Engineer: The target is small ribosomal subunit protein uS10 from Acinetobacter baumannii. Its site is mostly strands, with a basic patch and a hydrophobic stretch beside a helix. Our binder is an antibody Fv.

Target: MSNQRIRIRLKSFDHRLIDQSAQEIVETAKRTGAQVCGPIPMPTRIERFNVLTSPHVNKDARDQYEIRTYKRLIDIVQPTDKTVDALMKLDLAAGVDVQIALG

Starting design: VH: QVQLQQSGPRLVRPSQTLSLTCAISGDSVSALFTSWSWIRQSPSRGLEWLGRTQYRGSWKNYYAVSVKSRITVNPDTSRNQFTLQLNSVTPEDTALYYCARASGVVTFISAFDYWGQGTLVTVSS VL: QSALTQPASVSGSPGQSITISCTGTSSDGVDLDEVSWYQQHPDKAPKVLLYDVSKRPSGVSSRFSGSKSGNTASLTISGLQAEDQADYHCSSLAMGNRFVFGGGTKLTVL

Modelled complex:
């Protein structure tokens, strides 16, 4: 069979959704007989910024916000044709972006 | 060799639909781990990604927020091509339109490795 | 789009090195691990120079290199040549399975 890997990158603003989606991918790949490395957390991107909340408060008043972008990498080793078919049909949660590469 | 060949009208009247076709040779529009995009370029906006179609168990379409209410990208497996339809055009839609492939065989689908020749579309009365 | 910011122009003399920056915002989930760079000569389609920050496709000169630090990716052209005079674009992924482009940088070789 193929000696290739399937590499899956997940991205989300929600850490619970990304971890749930990662687990669904891992379980799906394992059911088809493939070996799985990961999920490996990639560095979380955090951006913090201040926003003025009202025009009638003094200009020193503000709210602080942060945006976190979570990423996970999953390597599927020795995938079968069933593995590829099952992964292509997975319907992951809204708010989780999935990129799949054969490599 | 992958080649992308564009066709379609170069003049479209305001409020009508802009339609362009991208014919693919050397690859399949339904190939796994590929994605097929429309990108436009104007002096005021630079390069602007519009949308893409991708086969992943079923056809998945993704569109830029700025055009998502007006755009459709359709694959055609029988002719091995994909089309752009942009409804209700205005002169601001005047641009050089490209089709492009992004492939994930060696990398994730994040780089446009093959581009069509470009089609300059003018939206004018 | 506005999610990636590039300088409007840069210039350099033959034989020098120049660097073009591409800075992202986090509001659309853009990160620069997937940044790619394109060279575009007048009246030509863009041509990919780099992908995944620093990887070169076959046939691209090793004079083109890429790096990333924090929220800024950089394209460096060493040994600047007259044919390097072109527009340079960065691109990356945003949330929602969308691509975004920088505004482009015009490189002038003096």
């Amino acid at each position: 069979m193929s000696n290739q890997r399937i590499r899956i990158r997940l991205k989300s603003f929600d850490h619970r959704l990304i971890d749930q989606s990662a687990q669904e991918i891992v379980e799906t790949a394992k059911r088809t007989g493939a070996q799985v490395c990961g999920p490996i957390p990639m560095p979380t991107r955090i951006e913090r910024f201040n926003v003025l909340t009202s025009p009638h408060v003094n200009k020193d008043a503000r709210d602080q916000y942060e945006i976190r972008t979570y990423k996970r990498l999953i390597d599927i080793v020795q995938p079968t044709d069933k593995t590829v078919d099952a992964l292509m049909k997975l319907d992951l949660a809204a708010g989780v972006d999935v990129q799949i590469a054969l490599g | 060799q992958v080649q992308l060949q564009q066709s379609g009208p170069r003049l479209v009247r305001p409020s009508q639909t802009l339609s362009l076709t991208c014919a693919i040779s050397g690859d399949s529009v339904s190939a796994l781990f590929t994605s097929w995009s429309w990108i436009r370029q104007s002096p005021s906006r630079g390069l602007e990604w519009l949308g893409r179609t991708q086969y992943r168990g079923s056809w998945k379409n993704y569109y830029a927020v700025s055009v998502k209410s007006r755009i459709t990208v359709n694959p055609d497996t029988s002719r091995n091509q994909f089309t752009l339809q942009l409804n209700s055009v205005t002169p601001e839609d005047t641009a050089l339109y490209y089709c492009a492939r992004a492939s994930g065989v060696v990398t994730f689908i994040s780089a446009f490795d093959y581009w069509g020749q470009g089609t300059l579309v003018t939206v004018s009365s | 789009q506005s999610a990636l910011t590039q300088p409007a122009s840069v210039s350099g003399s033959p034989g020098q090195s120049i660097t073009i920056s591409c800075t992202g915002t986090s509001s659309d989930g853009v990160d620069l691990d997937e940044v790619s760079w394109y060279q575009q000569h007048p009246d030509k389609a863009p041509k990919v120079l780099l992908y995944d920050v620093s990887k070169r496709p076959s046939g691209v000169s090793s004079r083109f290199s890429g790096s990333k630090s924090g929220n800024t990716a950089s394209l460096t052209i060493s040994g600047l040549q007259a044919e390097d005079q072109a527009d340079y674009h960065c691109s990356s992924l945003a949330m929602g399975n969308r691509f975004v482009f920088g505004g482009g940088t015009k490189l002038t070789v003096l």

Analyst: Every structure and binding outcome here is computed, not measured. H: and L: mark the antibody's heavy and light chains, each numbered sequentially; target residues have no prefix.

Engineer: H:F33 rests against M88, I100, A101 and L102, and L:G29's backbone hydrogen-bonds to K11. Tell me if H:F33L with L:G29T compromises binding.

Analyst: Yes, predicted binding is severely compromised, and no reliable pose emerges. Either mutation could be responsible.

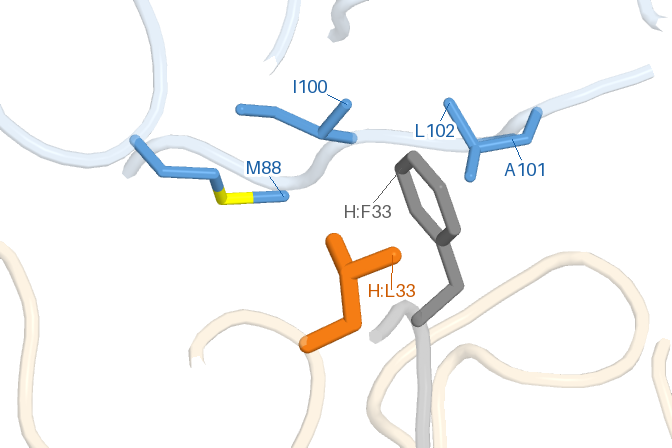
H:F33L, old side chain gray and new orange, with target residues M88, I100, A101 and L102 in blue. Each close-up shows one of several predicted models, with close polar atoms joined by dashes; a bond that most other predictions lack is treated as absent in the text.

Engineer: H:V29 has no steady contact, while H:G104 pairs backbones with L102. With H:V29I and H:G104S, does the binder hold on differently?

Analyst: Not really, in the prediction, so neither is kept. Serine retains the pairing, hydrogen-bonds to I100's backbone and touches A101, but losses elsewhere may offset that.

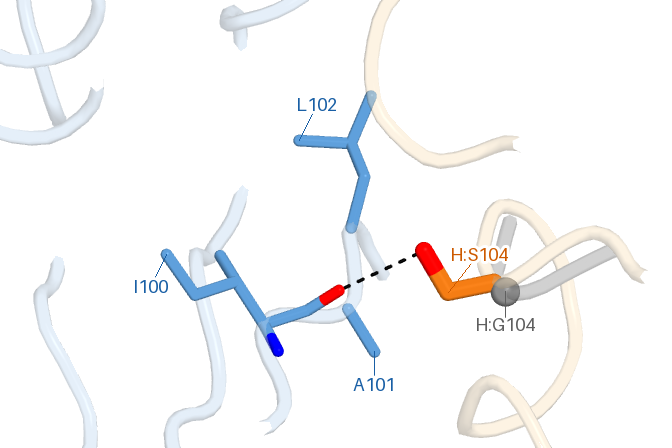
H:G104S with I100, A101 and L102.

Engineer: H:F108 lies across R7, I8, R9, L73, Q99 and A101. Would the H:F108M mutant bind less well than the working design?

Analyst: Yes, far less well, by prediction, with no dependable pose. This strand surface probably needs a broad ring that flexible methionine cannot replace.

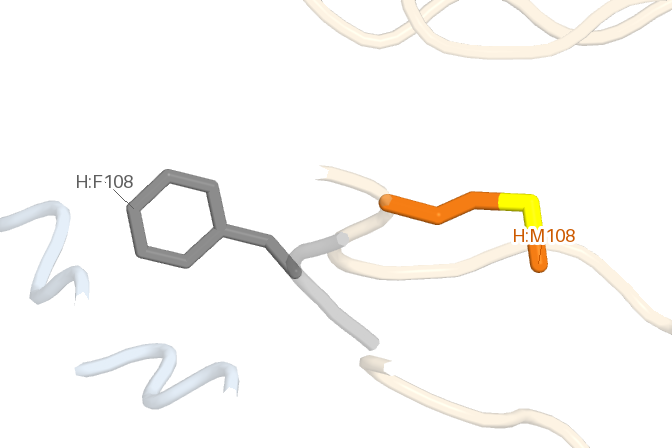
H:F108M, with the old binder overlaid on the new pose and no target residue close enough to draw.

Engineer: H:I109's backbone hydrogen-bonds to Q99; H:A111 has no steady contact. Could H:I109D with H:A111T cost some grip?

Analyst: No, the predicted grip tightens, making this the working design. H:D109 only grazes Q99 and I100, and H:T111 has no steady partner. A new salt bridge from L:D52 to R9 suggests an indirect benefit.

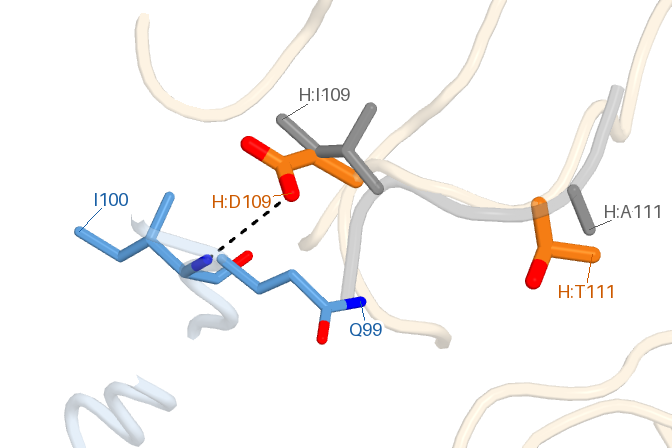
H:I109D and H:A111T with Q99 and I100.

Engineer: H:D109 has those faint contacts, and L:S26 brushes R45 and E47. Tell me if H:D109R with L:S26Y compromises binding.

Analyst: Yes, modelled binding falls steeply, leaving no trustworthy pose. Arginine may be repelled by the basic site, or tyrosine may crowd it.

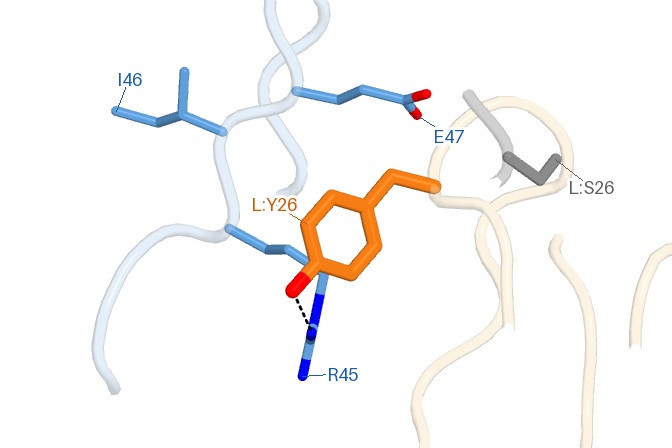
L:S26Y with R45, I46 and E47.

Engineer: L:L93 leans on Q99. If we swap in L:L93Y, does the hold change?

Analyst: Yes, it is predicted to be slightly better, and the mutation stays. Tyrosine touches K11, D97 and Q99 and hydrogen-bonds to D97, so its reach and hydroxyl plausibly suit this polar patch.

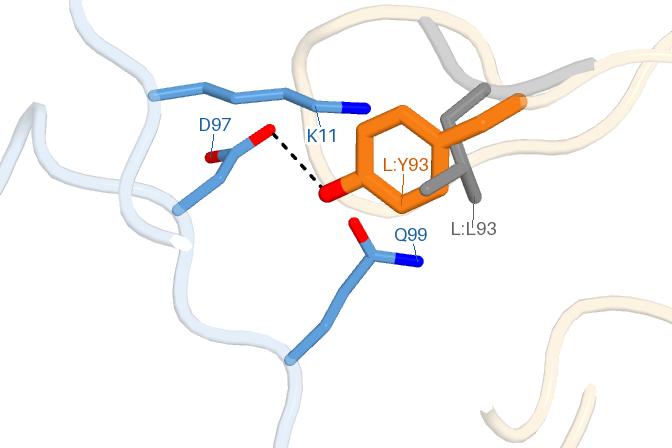
L:L93Y with K11, D97 and Q99.

Engineer: L:G29 now lacks steady contacts; L:M95 touches K11, S12, F13, T69 and D97. Would L:G29Q with L:M95Y bind less well?

Analyst: No, it is expected to bind about as well, and neither is adopted. Glutamine reaches F13 and hydrogen-bonds to E47, while tyrosine keeps only K11 and T69, perhaps an even trade.

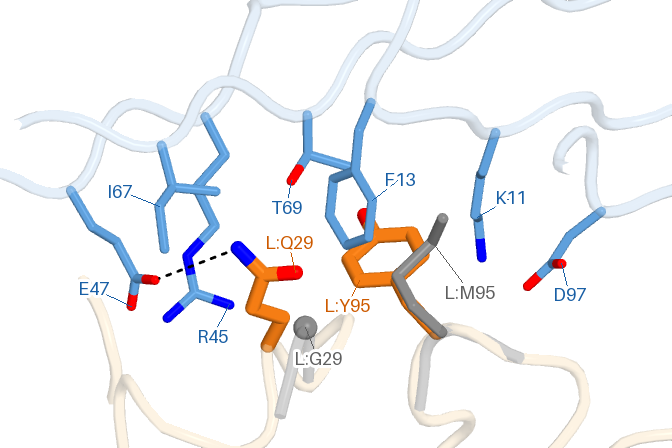
L:M95Y and L:G29Q with K11, F13, E47, T69 and D97.

Engineer: H:G104 pairs with L102, and L:G29 remains free. Could H:G104W with L:G29W cost some grip?

Analyst: Yes, the computed grip loosens greatly. H:W104 keeps the pairing and presses on L102, and L:W29 meets E47 and I67. But H:F33 loses A101 and L102, and H:V106 its bond to R7, suggesting that added bulk displaces useful contacts.

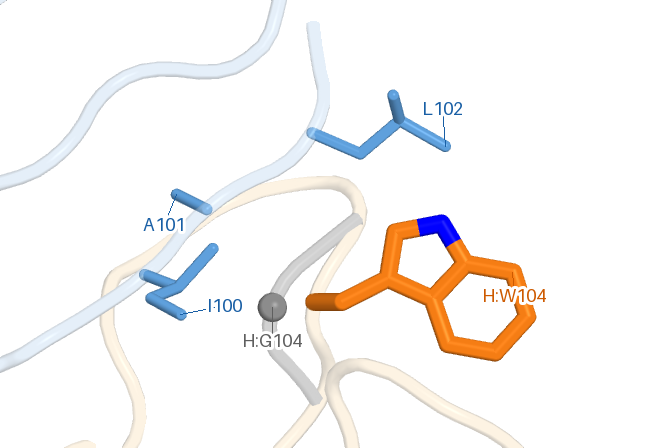
H:G104W with I100, A101 and L102.

Engineer: L:S27 grazes E47. L:E34 forms salt bridges with R9 and K11 and hydrogen-bonds to Q99. Tell me if L:S27K with L:E34F compromises binding.

Analyst: Yes, predicted binding is far weaker, with no convincing pose. Removing an acid and adding a base probably mismatches the positive surface, though their effects aren't separated.

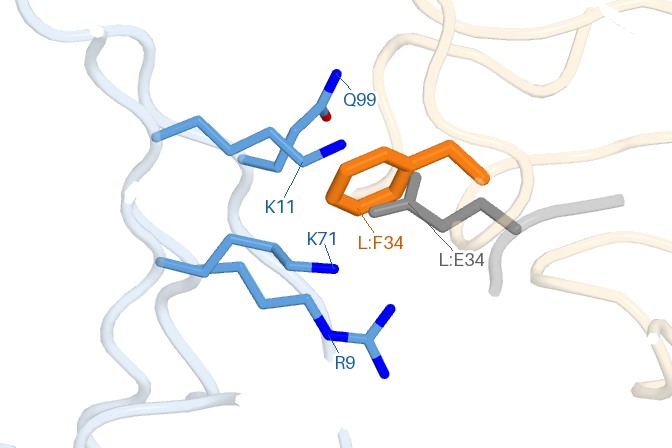
L:E34F with R9, K11, K71 and Q99.

Engineer: H:A31 makes no steady contact. With H:A31G, does the binder hold on differently?

Analyst: Not really; the modelled hold is similar, so alanine stays. Glycine doesn't engage the target either, which may explain why.

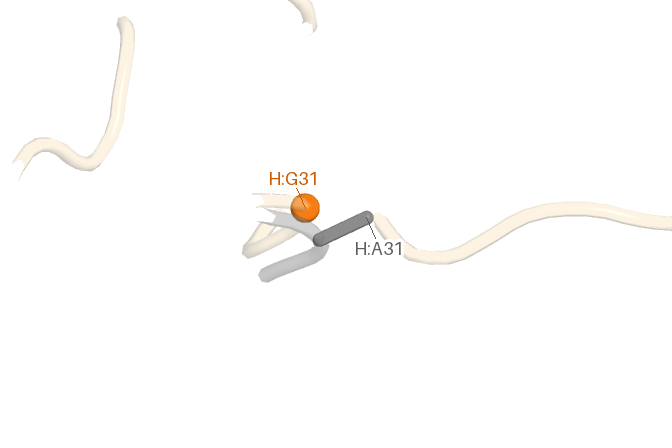
H:A31G, with no target residue close enough to draw.

Engineer: L:M95 still touches K11, S12, F13, T69 and D97. Would L:M95Y alone bind less well?

Analyst: No, about as well, by prediction, and methionine remains. Tyrosine loses T69 but hydrogen-bonds to the backbone of target G95. Either side chain seems able to cover this patch.

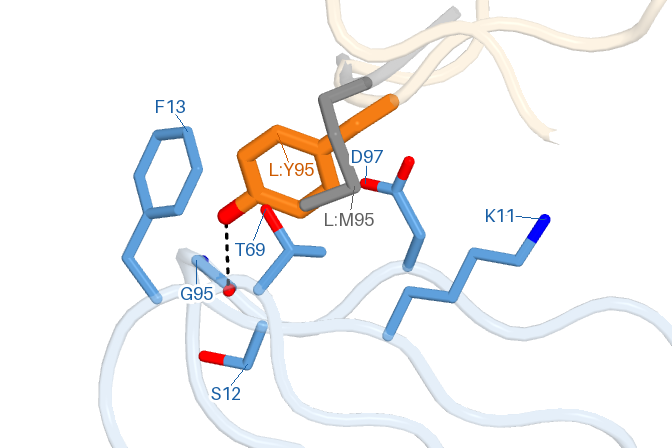
L:M95Y with target K11, S12, F13, T69, G95 and D97.

Engineer: H:V105 just brushes L102. Could H:V105F cost some grip?

Analyst: No, the predicted grip stays about the same, and valine is retained. Phenylalanine settles against L102, but H:V106 loses its backbone pairing there, possibly cancelling the gain.

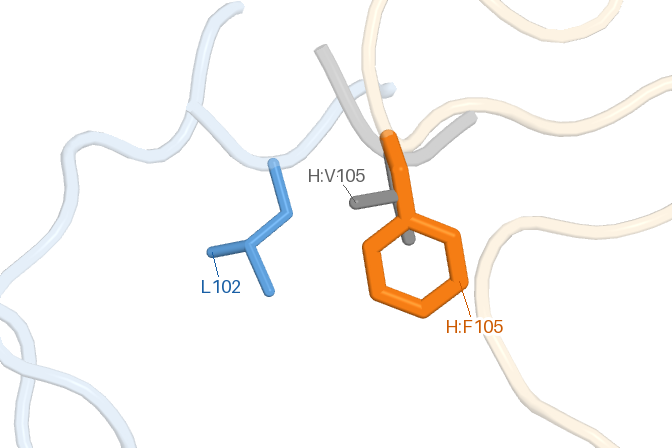
H:V105F with L102.

Engineer: H:F33 covers M88, I100, A101 and L102; L:V30's backbone hydrogen-bonds to R45. Tell me if H:F33L with L:V30Q compromises binding.

Analyst: Yes, computed binding drops sharply. Glutamine keeps the R45 bond, but leucine reaches only M88 and L102, the pose shifts, and both backbone pairings with L102 disappear. Two much weaker mutants share H:F33L, implicating the lost ring without isolating it.

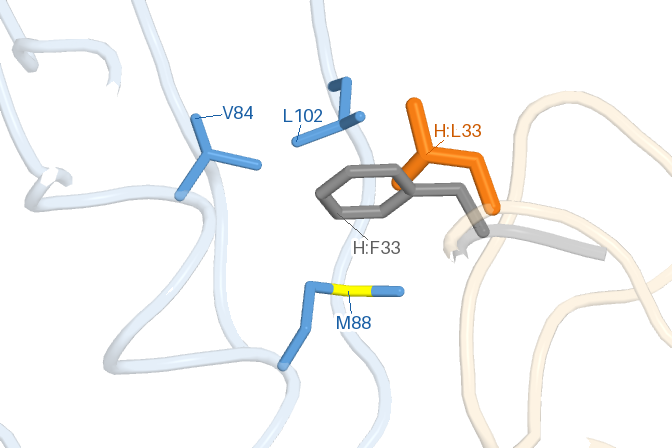
H:F33L with V84, M88 and L102, the old binder overlaid on the new pose.

Engineer: L:V30 has that R45 bond, and L:Y93 contacts K11, D97 and Q99. With L:V30W and L:Y93N, does the hold change?

Analyst: Not appreciably, in the prediction, so neither is kept. Tryptophan adds packing against R45, perhaps compensating for asparagine, which only hydrogen-bonds to Q99.

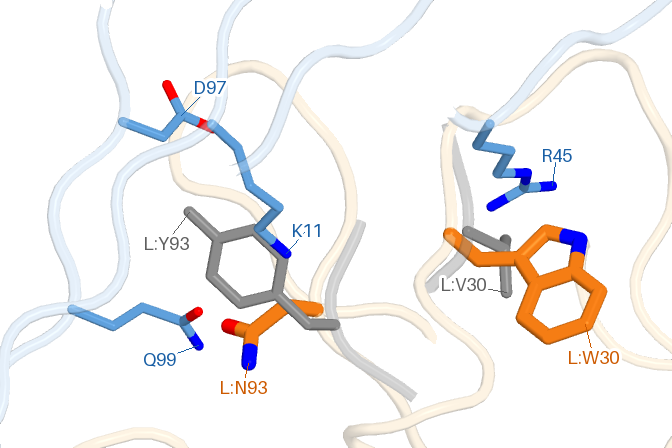
L:Y93N and L:V30W with K11, R45, D97 and Q99.

Engineer: Beside L:V30's bond to R45, L:D31 forms salt bridges with K11 and K71. Would L:V30G with L:D31W bind less well?

Analyst: No, it is predicted to bind better and becomes the working design. Glycine only skims R45, while tryptophan spreads over K11, R45, T69 and K71. A ring against long basic side chains may outweigh exposed salt bridges, and glycine may give it room.

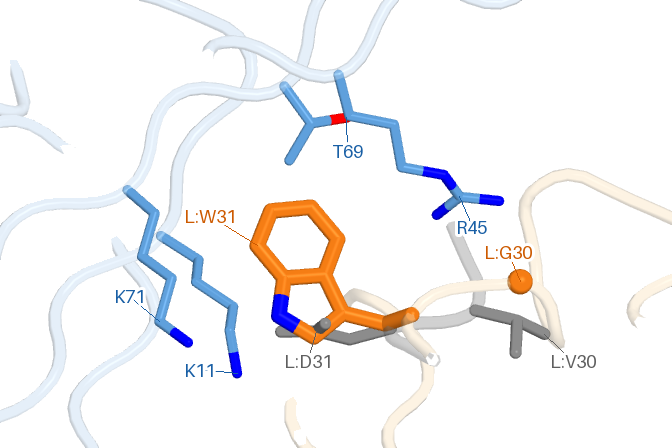
L:D31W and L:V30G with K11, R45, T69 and K71.

Engineer: Neither H:S103 nor L:P57 steadily touches the target. Could H:S103D with L:P57A cost some grip?

Analyst: No, the expected grip is much as before, and neither is carried forward. Both replacements also lack steady contacts, the likely reason.

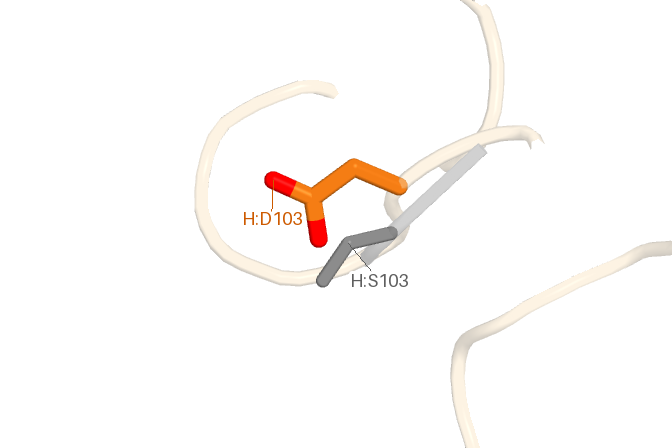
H:S103D, with no target residue close enough to draw.

Engineer: Which design comes out best?

Analyst: The one carrying H:I109D, H:A111T, L:V30G, L:D31W and L:L93Y. It has a confidently modelled interface and is predicted to bind far better than the start.

Final design: VH: QVQLQQSGPRLVRPSQTLSLTCAISGDSVSALFTSWSWIRQSPSRGLEWLGRTQYRGSWKNYYAVSVKSRITVNPDTSRNQFTLQLNSVTPEDTALYYCARASGVVTFDSTFDYWGQGTLVTVSS VL: QSALTQPASVSGSPGQSITISCTGTSSDGGWLDEVSWYQQHPDKAPKVLLYDVSKRPSGVSSRFSGSKSGNTASLTISGLQAEDQADYHCSSYAMGNRFVFGGGTKLTVL

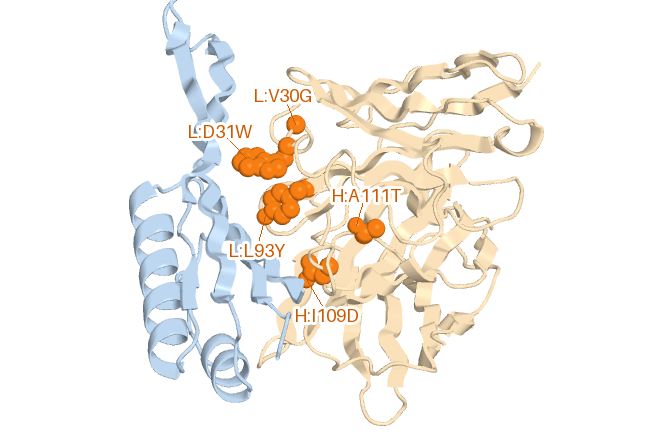
The final complex, target pale blue and binder pale orange, with changed side chains as orange spheres.

Engineer: What does this target want from a binder?

Analyst: The predictions favor aromatic anchors: H:F108 across R7 to R9 and Q99 to A101, and probably H:F33 against M88 and L102. H:G104 and H:V106 pair backbones with L102, and a small residue appears safest at H:104.

On the light chain, they favor acids at L:D33, L:E34 and L:D52 facing the basic patch of R9, K11 and K71, tryptophan at L:31 together with glycine at L:30, and, slightly, tyrosine at L:93 beside D97. L:95 accepts methionine or tyrosine. H:D109 and H:T111 are favored as a pair, despite little direct contact.

They argue against replacing the heavy-chain anchor rings and, from paired mutations only, against great bulk at H:104 or a more positive charge near the site. Extra contacts alone often bring no predicted gain.